The binder covers a face of strands and adjoining loops on a phage head closure protein from Myroides, a surface where hydrophobic side chains lie among polar and basic ones. All structures and binding effects described here come from computation, not experiment.

Target sequence: MAVRKPYIGQMDRKIKILKVVNSKDRVGQEKSIIEVYSEPWAKLHSDFGSEDIDMAVMSSVSRVYVIRWRSDIERDGFKMLIEDCGVRYNVVSVSQLGRRSHLILKCVNEQ

Starting nanobody, numbered sequentially along the chain: EVQLVESGGGVVQPGGSLRLSCVASRILSGVFTMAWYRQTPGNQRDWLATILSSEFIDYADSVKGRFTVSRDNAKNTVYLQMNSLRPEDTALYYCRDEDTGYWGQGTLVTVSS

The two are predicted to dock like this:
Amino acid sequence: MAVRKPYIGQMDRKIKILKVVNSKDRVGQEKSIIEVYSEPWAKLHSDFGSEDIDMAVMSSVSRVYVIRWRSDIERDGFKMLIEDCGVRYNVVSVSQLGRRSHLILKCVNEQ
Amino acid sequence: EVQLVESGGGVVQPGGSLRLSCVASRILSGVFTMAWYRQTPGNQRDWLATILSSEFIDYADSVKGRFTVSRDNAKNTVYLQMNSLRPEDTALYYCRDEDTGYWGQGTLVTVSS
């Protein structure tokens, strides 16, 4: 197939995008609640090329997900988490692939 | 912070080819998203191509089929191979780190008719 648009392959896994909502309890202490924000289809980028085997340069980013473009995730995704098969990751970077085509979500392990 | 240095610009005849290079001050890996833009006087910068990896590349319609972006992470370098150049490709060409928003200083390409 000779598709010259951004080509990601098929989106083959469903992920949860989670947001952190800060509030206060009855005594005024800060309390954080994690809510499911969206459940988009995603592609897990599993091949970073040969340099991805060099763990010294890749030590912080553990997952890269690609989803269809959305203005809300482009704006606020860096504040959110990803849950994939029960494992949570912090989003540390959101960038575009193309122009309003796809978003690249770069994640580190939670904690 | 990241510093980006473009090179490889020059004067070329229509139909010719050039390869631009963008050398980064940090190691480029498949986790960093890089892009090429160009600018003519009096106009905004136009996006040309974005690369995350060999499987995740996109091009503007105006250059698709003529320009190819690639990366060599061992050399901390992103390339833009420009073929079948036209006078309207004359511009200042920039690379950009799409994760940080930092720009290079640009390299000039002139396609003389």
């Amino acid at each position: 197939m000779a598709v010259r648009k951004p080509y990601i392959g098929q989106m083959d896994r469903k992920i949860k995008i989670l947001k952190v909502v800060n509030s206060k309890d009855r005594v005024g202490q800060e309390k954080s609640i994690i809510e499911v924000y969206s459940e988009p289809w995603a592609k897990l980028h599993s091949d970073f090329g040969s340099e991805d085997i060099d763990m010294a340069v890749m030590s912080s980013v553990s997952r890269v997900y690609v989803i269809r473009w959305r203005s809300d995730i482009e704006r606020d995704g860096f504040k959110m988490l990803i849950e994939d098969c029960g494992v949570r990751y912090n989003v540390v970077s959101v960038s575009q692939l193309g122009r309003r085509s796809h978003l690249i979500l770069k994640c580190v392990n939670e904690q | 912070e990241v510093q980006l240095v473009e090179s490889g610009g020059g004067v070329v005849q229509p139909g010719g080819s050039l390869r631009l290079s963008c050398v980064a001050s940090r190691i480029l890996s498949g986790v960093f998203t890089m892009a090429w833009y160009r600018q003519t006087p009096g106009n905004q910068r136009d996006w040309l191509a974005t690369i995350l990896s060999s499987e995740f590349i996109d091009y503007a319609d105006s250059v698709k089929g003529r320009f190819t972006v690639s990366r060599d992470n061992a050399k901390n370098t992103v390339y833009l191979q420009m073929n079948s150049l036209r006078p309207e490709d004359t511009a200042l060409y920039y690379c950009r780190d799409e994760d940080t928003g930092y720009w290079g200083q640009g390299t000039l390409v002139t396609v003389s008719s």

Initially, the binder's CDR1 places Val31 against target Phe48, Met58 and Val61. In CDR2, Leu52 meets target His45 and Ile104, while Phe56 and Asp58 flank target Leu97. Asp99 in CDR3 forms a salt bridge with target Lys106. Each step mutates the parent, the best design so far.

The first step combines L52F, I57T and D99N and is predicted to reduce binding sharply. No reliable complex emerges. A ring may fit poorly where binder Leu52 meets target His45 and Ile104, and neutral Asn99 cannot keep the salt bridge, but these effects are not separable.

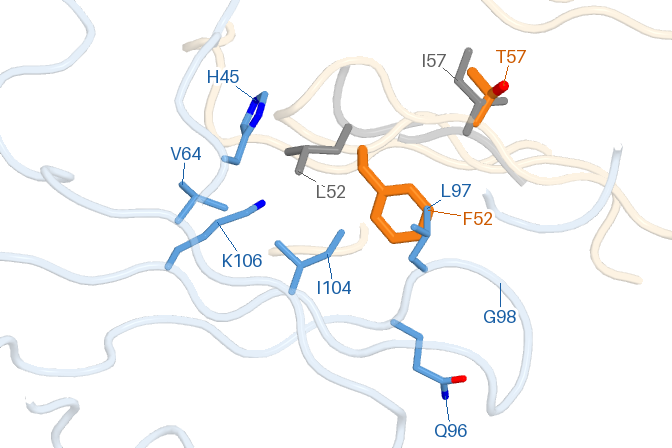
L52F and I57T overlaid on the parent pose near target His45, Leu97 and Ile104, with old side chains gray, new ones orange and target residues blue. Only one of the repeated predictions is pictured each time, with dashes for its possible hydrogen bonds; only those that persist from model to model count as bonds in the text.

With G30N, predicted binding goes up. Gly30 in CDR1 only grazes the target, whereas Asn30 hydrogen-bonds to target Asp47 and, through its backbone, to His45. The added amide plausibly suits this polar edge. This variant becomes the parent.

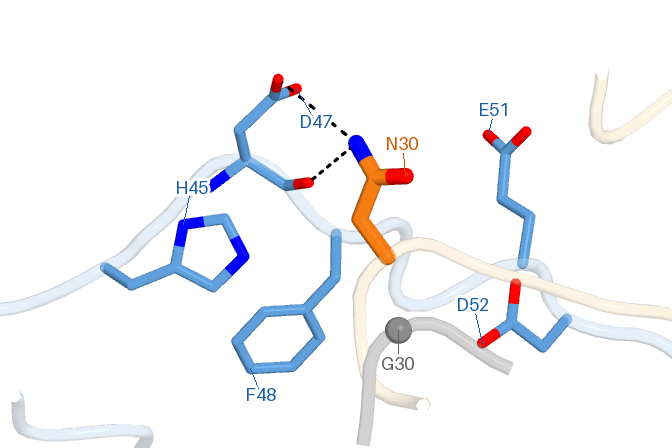
G30N beside target His45 and Asp47.

Relative to the parent, S29F with D58E makes a better predicted binder. Phe29 lies against target Ser59, Val61, Val92 and Ser93, which serine did not cover. The longer Glu58 keeps target Leu97 and Gly98, adds Ile8 and hydrogen-bonds to Ser101. The pose shifts, and binder Asn30 trades its earlier bonds for one to the target Val61 backbone. Either mutation could drive the gain, and both are carried forward.

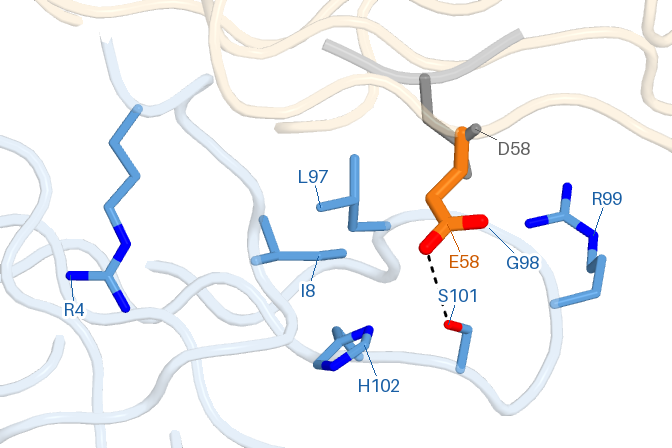
D58E near target Ile8, Leu97 and Ser101.

The prediction for L28N is reduced binding. Both residues merely brush target Ser59, but the binder moves and its Phe29 leaves target Ser59, Val61 and Val92. Leu28 may therefore matter indirectly, by shaping CDR1.

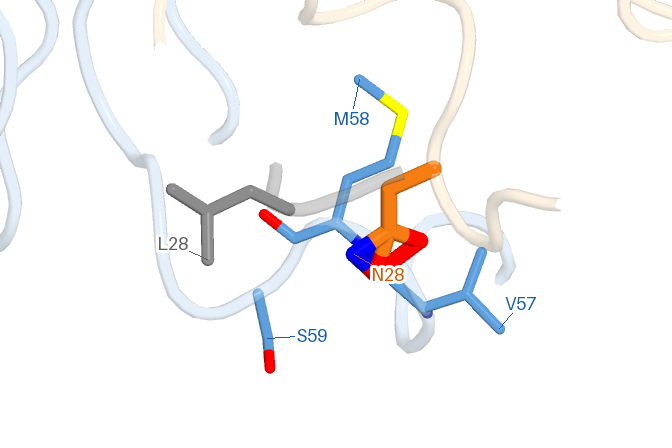
L28N near target Val57 and Ser59, with the parent overlaid on the new pose.

For L28N, V31I and S54P together, modelled binding goes down. Binder Phe29 is again displaced, and Ile31 keeps target Phe48 and Val61 but misses Val64, which Val31 touches in the parent. Neither serine nor proline at binder position 54 makes steady contact. The loss resembles that with L28N alone.

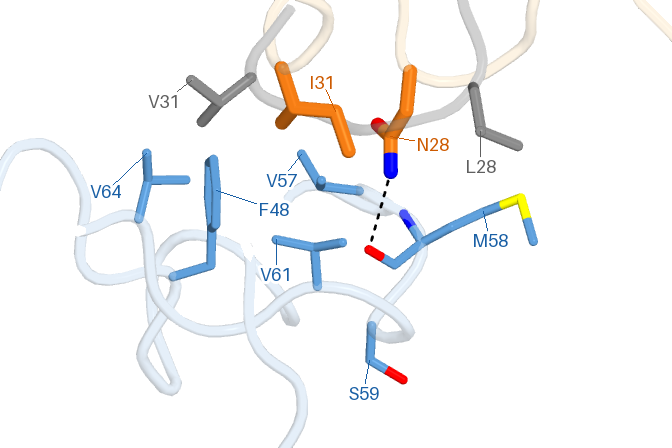
V31I and L28N near target Phe48, Val57 and Val61.

Against the parent, L28R, F29V and N30Q give a far poorer predicted binder. No dependable pose is found. Adding a charge, removing the ring beside target Val61 and lengthening the amide bonded to its backbone may be too much for one stretch of CDR1.

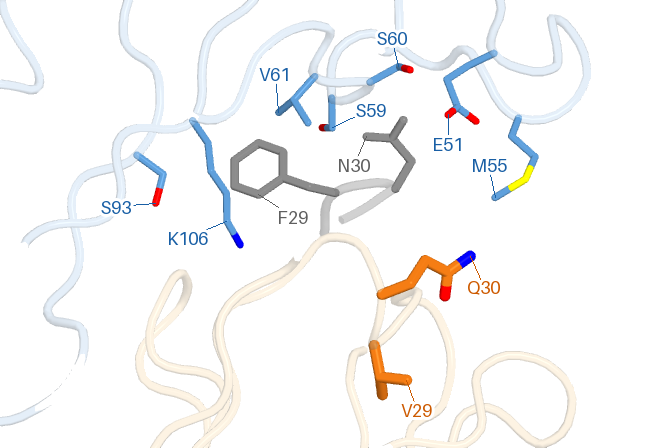
N30Q and F29V overlaid on the parent pose near target Ser59, Ser60 and Val61.

The next step, F29V, N30V and S53Y, is predicted to weaken binding greatly. Tyr53 reaches target His45, Phe48, Glu51 and Val64, but Val29 makes no steady contact and Val30 loses the hydrogen bond. Binder Val31 also leaves target Phe48, Val61 and Val64, suggesting that the tyrosine competes for its place.

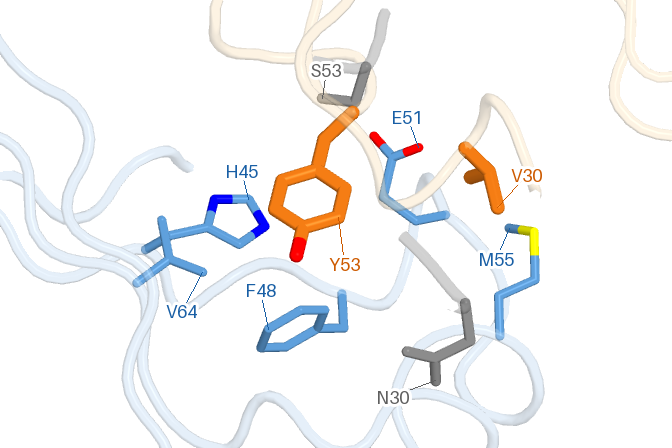
S53Y and N30V near target His45, Phe48 and Glu51, with the parent overlaid on the new pose.

With N30F, L52R and E58T, expected binding falls steeply. The complex cannot be placed with confidence. The parent's hydrogen bonds to target Val61 and Ser101 are both at risk, and arginine puts a charge where leucine meets hydrophobic target Ile104.

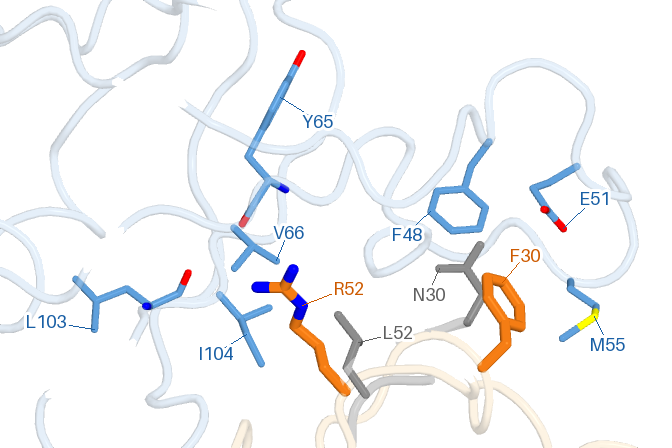
N30F and L52R overlaid on the parent pose near target Phe48, Val66 and Ile104.

Compared with the parent, L28N plus T33V makes a poorer predicted binder. Val33 still meets target Ile104 but lacks the hydroxyl that bonds to Lys106, and binder Phe29 is displaced again. Since L28N alone is unfavorable, this says little about T33V.

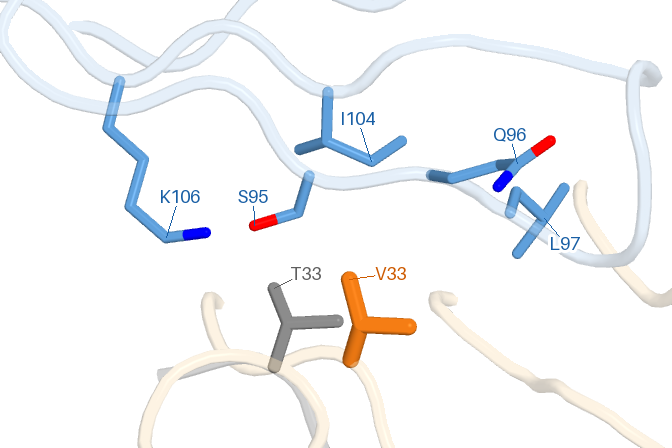
T33V near target Ser95, Ile104 and Lys106.

Pairing V31I with T33V is predicted to leave binding about unchanged. Ile31 keeps target Phe48, Val61 and Val64 and adds nonpolar contact with Lys106, while Val33 gives up the hydrogen bond to that lysine. Binder Leu28 gains target Phe48 and Met55 as Phe29 loses contacts. Gains and losses appear to cancel, and the parent is retained.

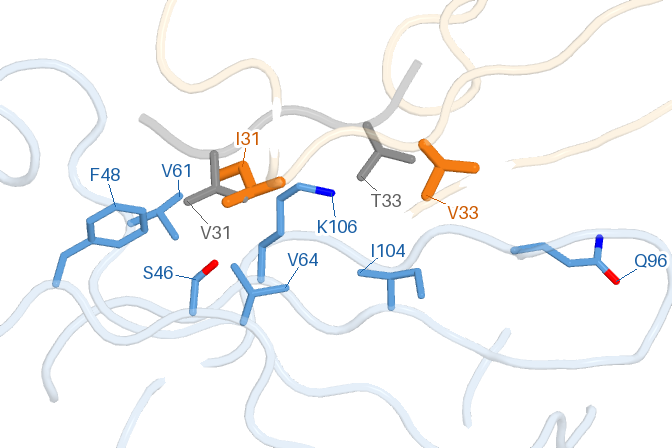
V31I and T33V near target Phe48, Val61, Ile104 and Lys106.

For F29Y, E55Q and D99Y, computed binding drops sharply. No credible pose remains. Tyr29 adds a hydroxyl to the ring beside target Val61, Gln55 neutralizes a residue next to target Pro6, and Tyr99 cannot form the salt bridge with target Lys106. The last is a plausible but unisolated cause.

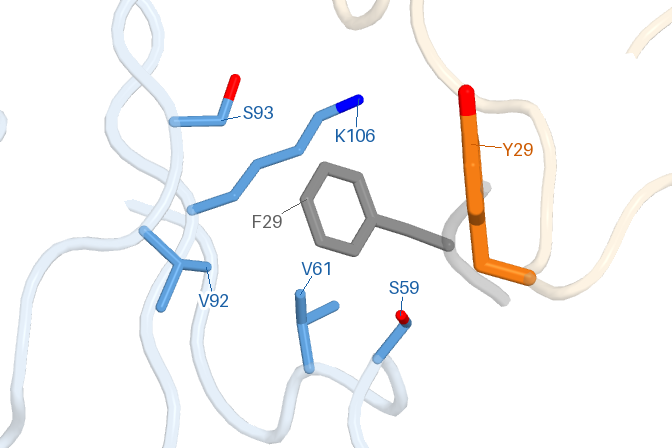
F29Y overlaid on the parent pose near target Ser59, Val61 and Val92.

Relative to the parent, L28N with V31I yields a weaker predicted binder. Ile31 exchanges target Val64 for Met58, and binder Phe29 again slips away. The result matches the earlier version containing S54P, so the proline is not needed for the loss.

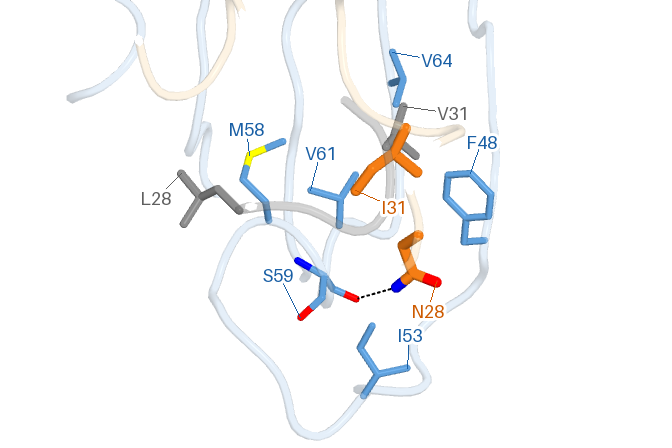
V31I and L28N near target Phe48, Met58 and Val61.

The combination of V31L and D99T is predicted to reduce binding severely. Its pose is unresolved. Leucine branches farther from the backbone than valine and may fit target Phe48, Val61 and Val64 poorly, while threonine offers target Lys106 no countercharge.

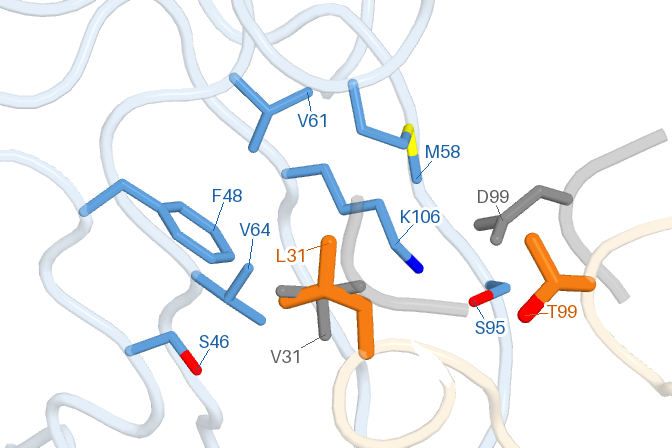
V31L and D99T near target Phe48, Val61 and Lys106.

With V31L and D99E, modelled binding also goes far down. Again no trustworthy complex forms. Keeping the negative charge is not enough here, so either the leucine is poorly tolerated or target Lys106 needs the shorter reach of aspartate, or both.

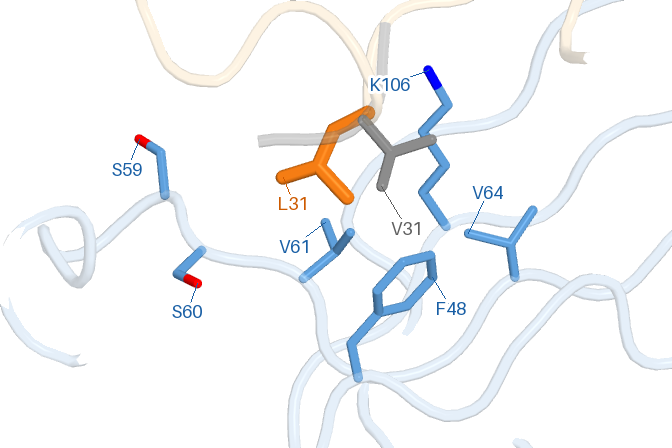
V31L overlaid on the parent pose near target Phe48, Val61 and Val64.

Set against the parent, V31I, F32S and T33V make a better predicted binder. Ile31 adds contact with target Lys106, and Val33 meets Ser95 and Ile104. As the pose shifts, binder Phe29 loses contacts but CDR2 gains: Thr50 hydrogen-bonds to the target Gly98 backbone, and Glu55 and Phe56 engage target Gln10. Because V31I with T33V is neutral, F32S makes the difference in this background. Ser32 has no steady target contact, so removing the ring probably lets the loops reseat. All three mutations enter the parent.

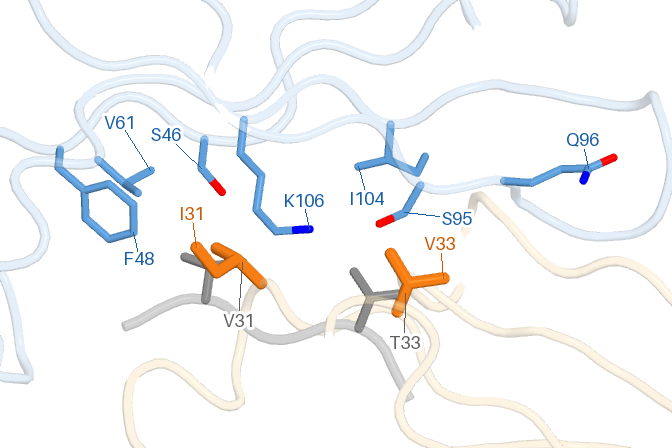
V31I and T33V near target Phe48, Ser95, Ile104 and Lys106.

Introducing N30Y, I51L and L52I is predicted to weaken binding greatly. No pose is well supported. Binder Asn30 and Ile51 touch the target only lightly in this parent, whereas Leu52 rests against target His45 and Ile104. Altered branching there may matter, although the contacts cannot settle the cause.

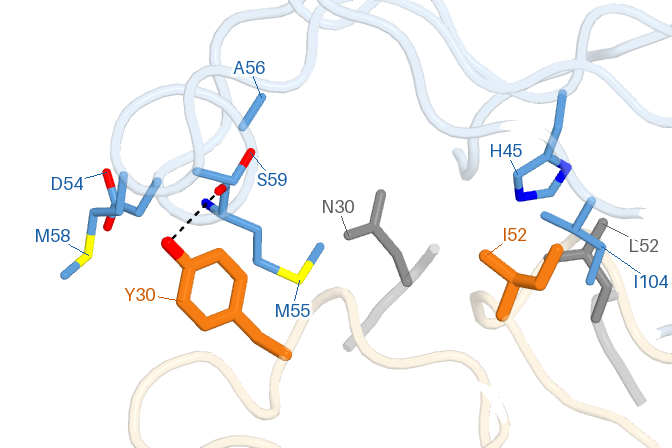
L52I and N30Y near target His45, Met55 and Ile104.

For L52H, S53Y and F56D, predicted binding falls steeply. The binder finds no reliable placement. Aspartate replaces a ring that spans target Gln10, Lys43, Val66 and Leu97, and histidine makes the contact with target Ile104 more polar. Lost hydrophobic cover is a likely contributor.

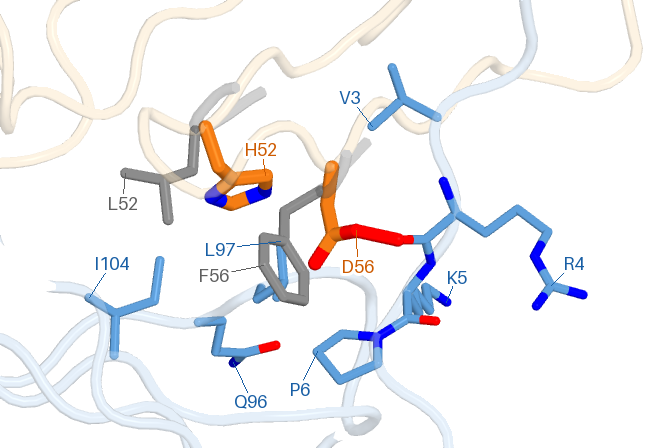
F56D and L52H near target Pro6, Leu97 and Ile104.

Relative to the parent, I31W makes a poorer predicted binder. Trp31 keeps target Phe48, Val61 and Val64 and adds Ala56 and Ser62, but loses nonpolar contact with Lys106. The pose shifts, and binder Glu55 and Phe56 release target Gln10. The large ring seems to gain local contact at the expense of CDR2.

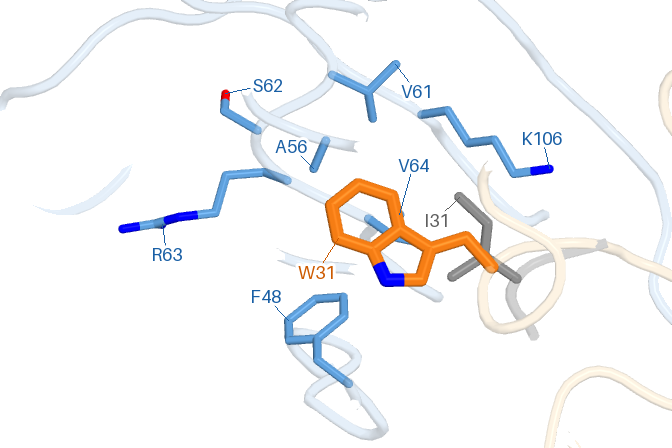
I31W near target Phe48, Val61 and Val64.

The best design carries S29F, G30N, V31I, F32S, T33V and D58E. It has a confidently modelled interface and is predicted to bind far better than the starting nanobody.

Final sequence: EVQLVESGGGVVQPGGSLRLSCVASRILFNISVMAWYRQTPGNQRDWLATILSSEFIEYADSVKGRFTVSRDNAKNTVYLQMNSLRPEDTALYYCRDEDTGYWGQGTLVTVSS

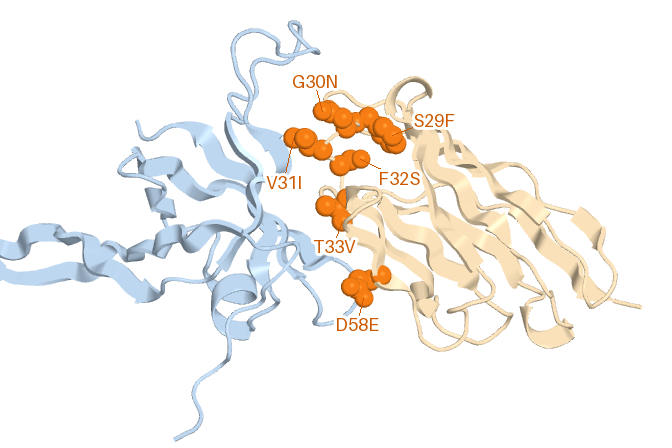
The final complex, with the target pale blue, the binder pale orange and side chains that differ from the start as orange spheres.

On this target, the predictions favor compact, branched hydrophobic side chains at the center: binder Ile31 against target Phe48, Val61, Val64 and Lys106, Val33 against Ser95 and Ile104, and Leu52 against His45 and Ile104. Aromatic Phe56 covers target Val66 and Leu97. Around these, binder Asp99 pairs with target Lys106, Glu58 bonds to Ser101, and Thr50, with framework Tyr37 and Trp47, holds the target loop at Gly98 and Arg99. A small residue at binder position 32 is favored alongside Ile31 and Val33. Phe29 and Asn30 arrive with earlier gains but are not principal contacts in the final pose.

The predictions disfavor asparagine at binder position 28 and tryptophan at position 31. Every variant that replaces Leu52, Phe56 or Asp99, or puts leucine at position 31, is also predicted to bind far worse, although each carries other mutations that may share the responsibility.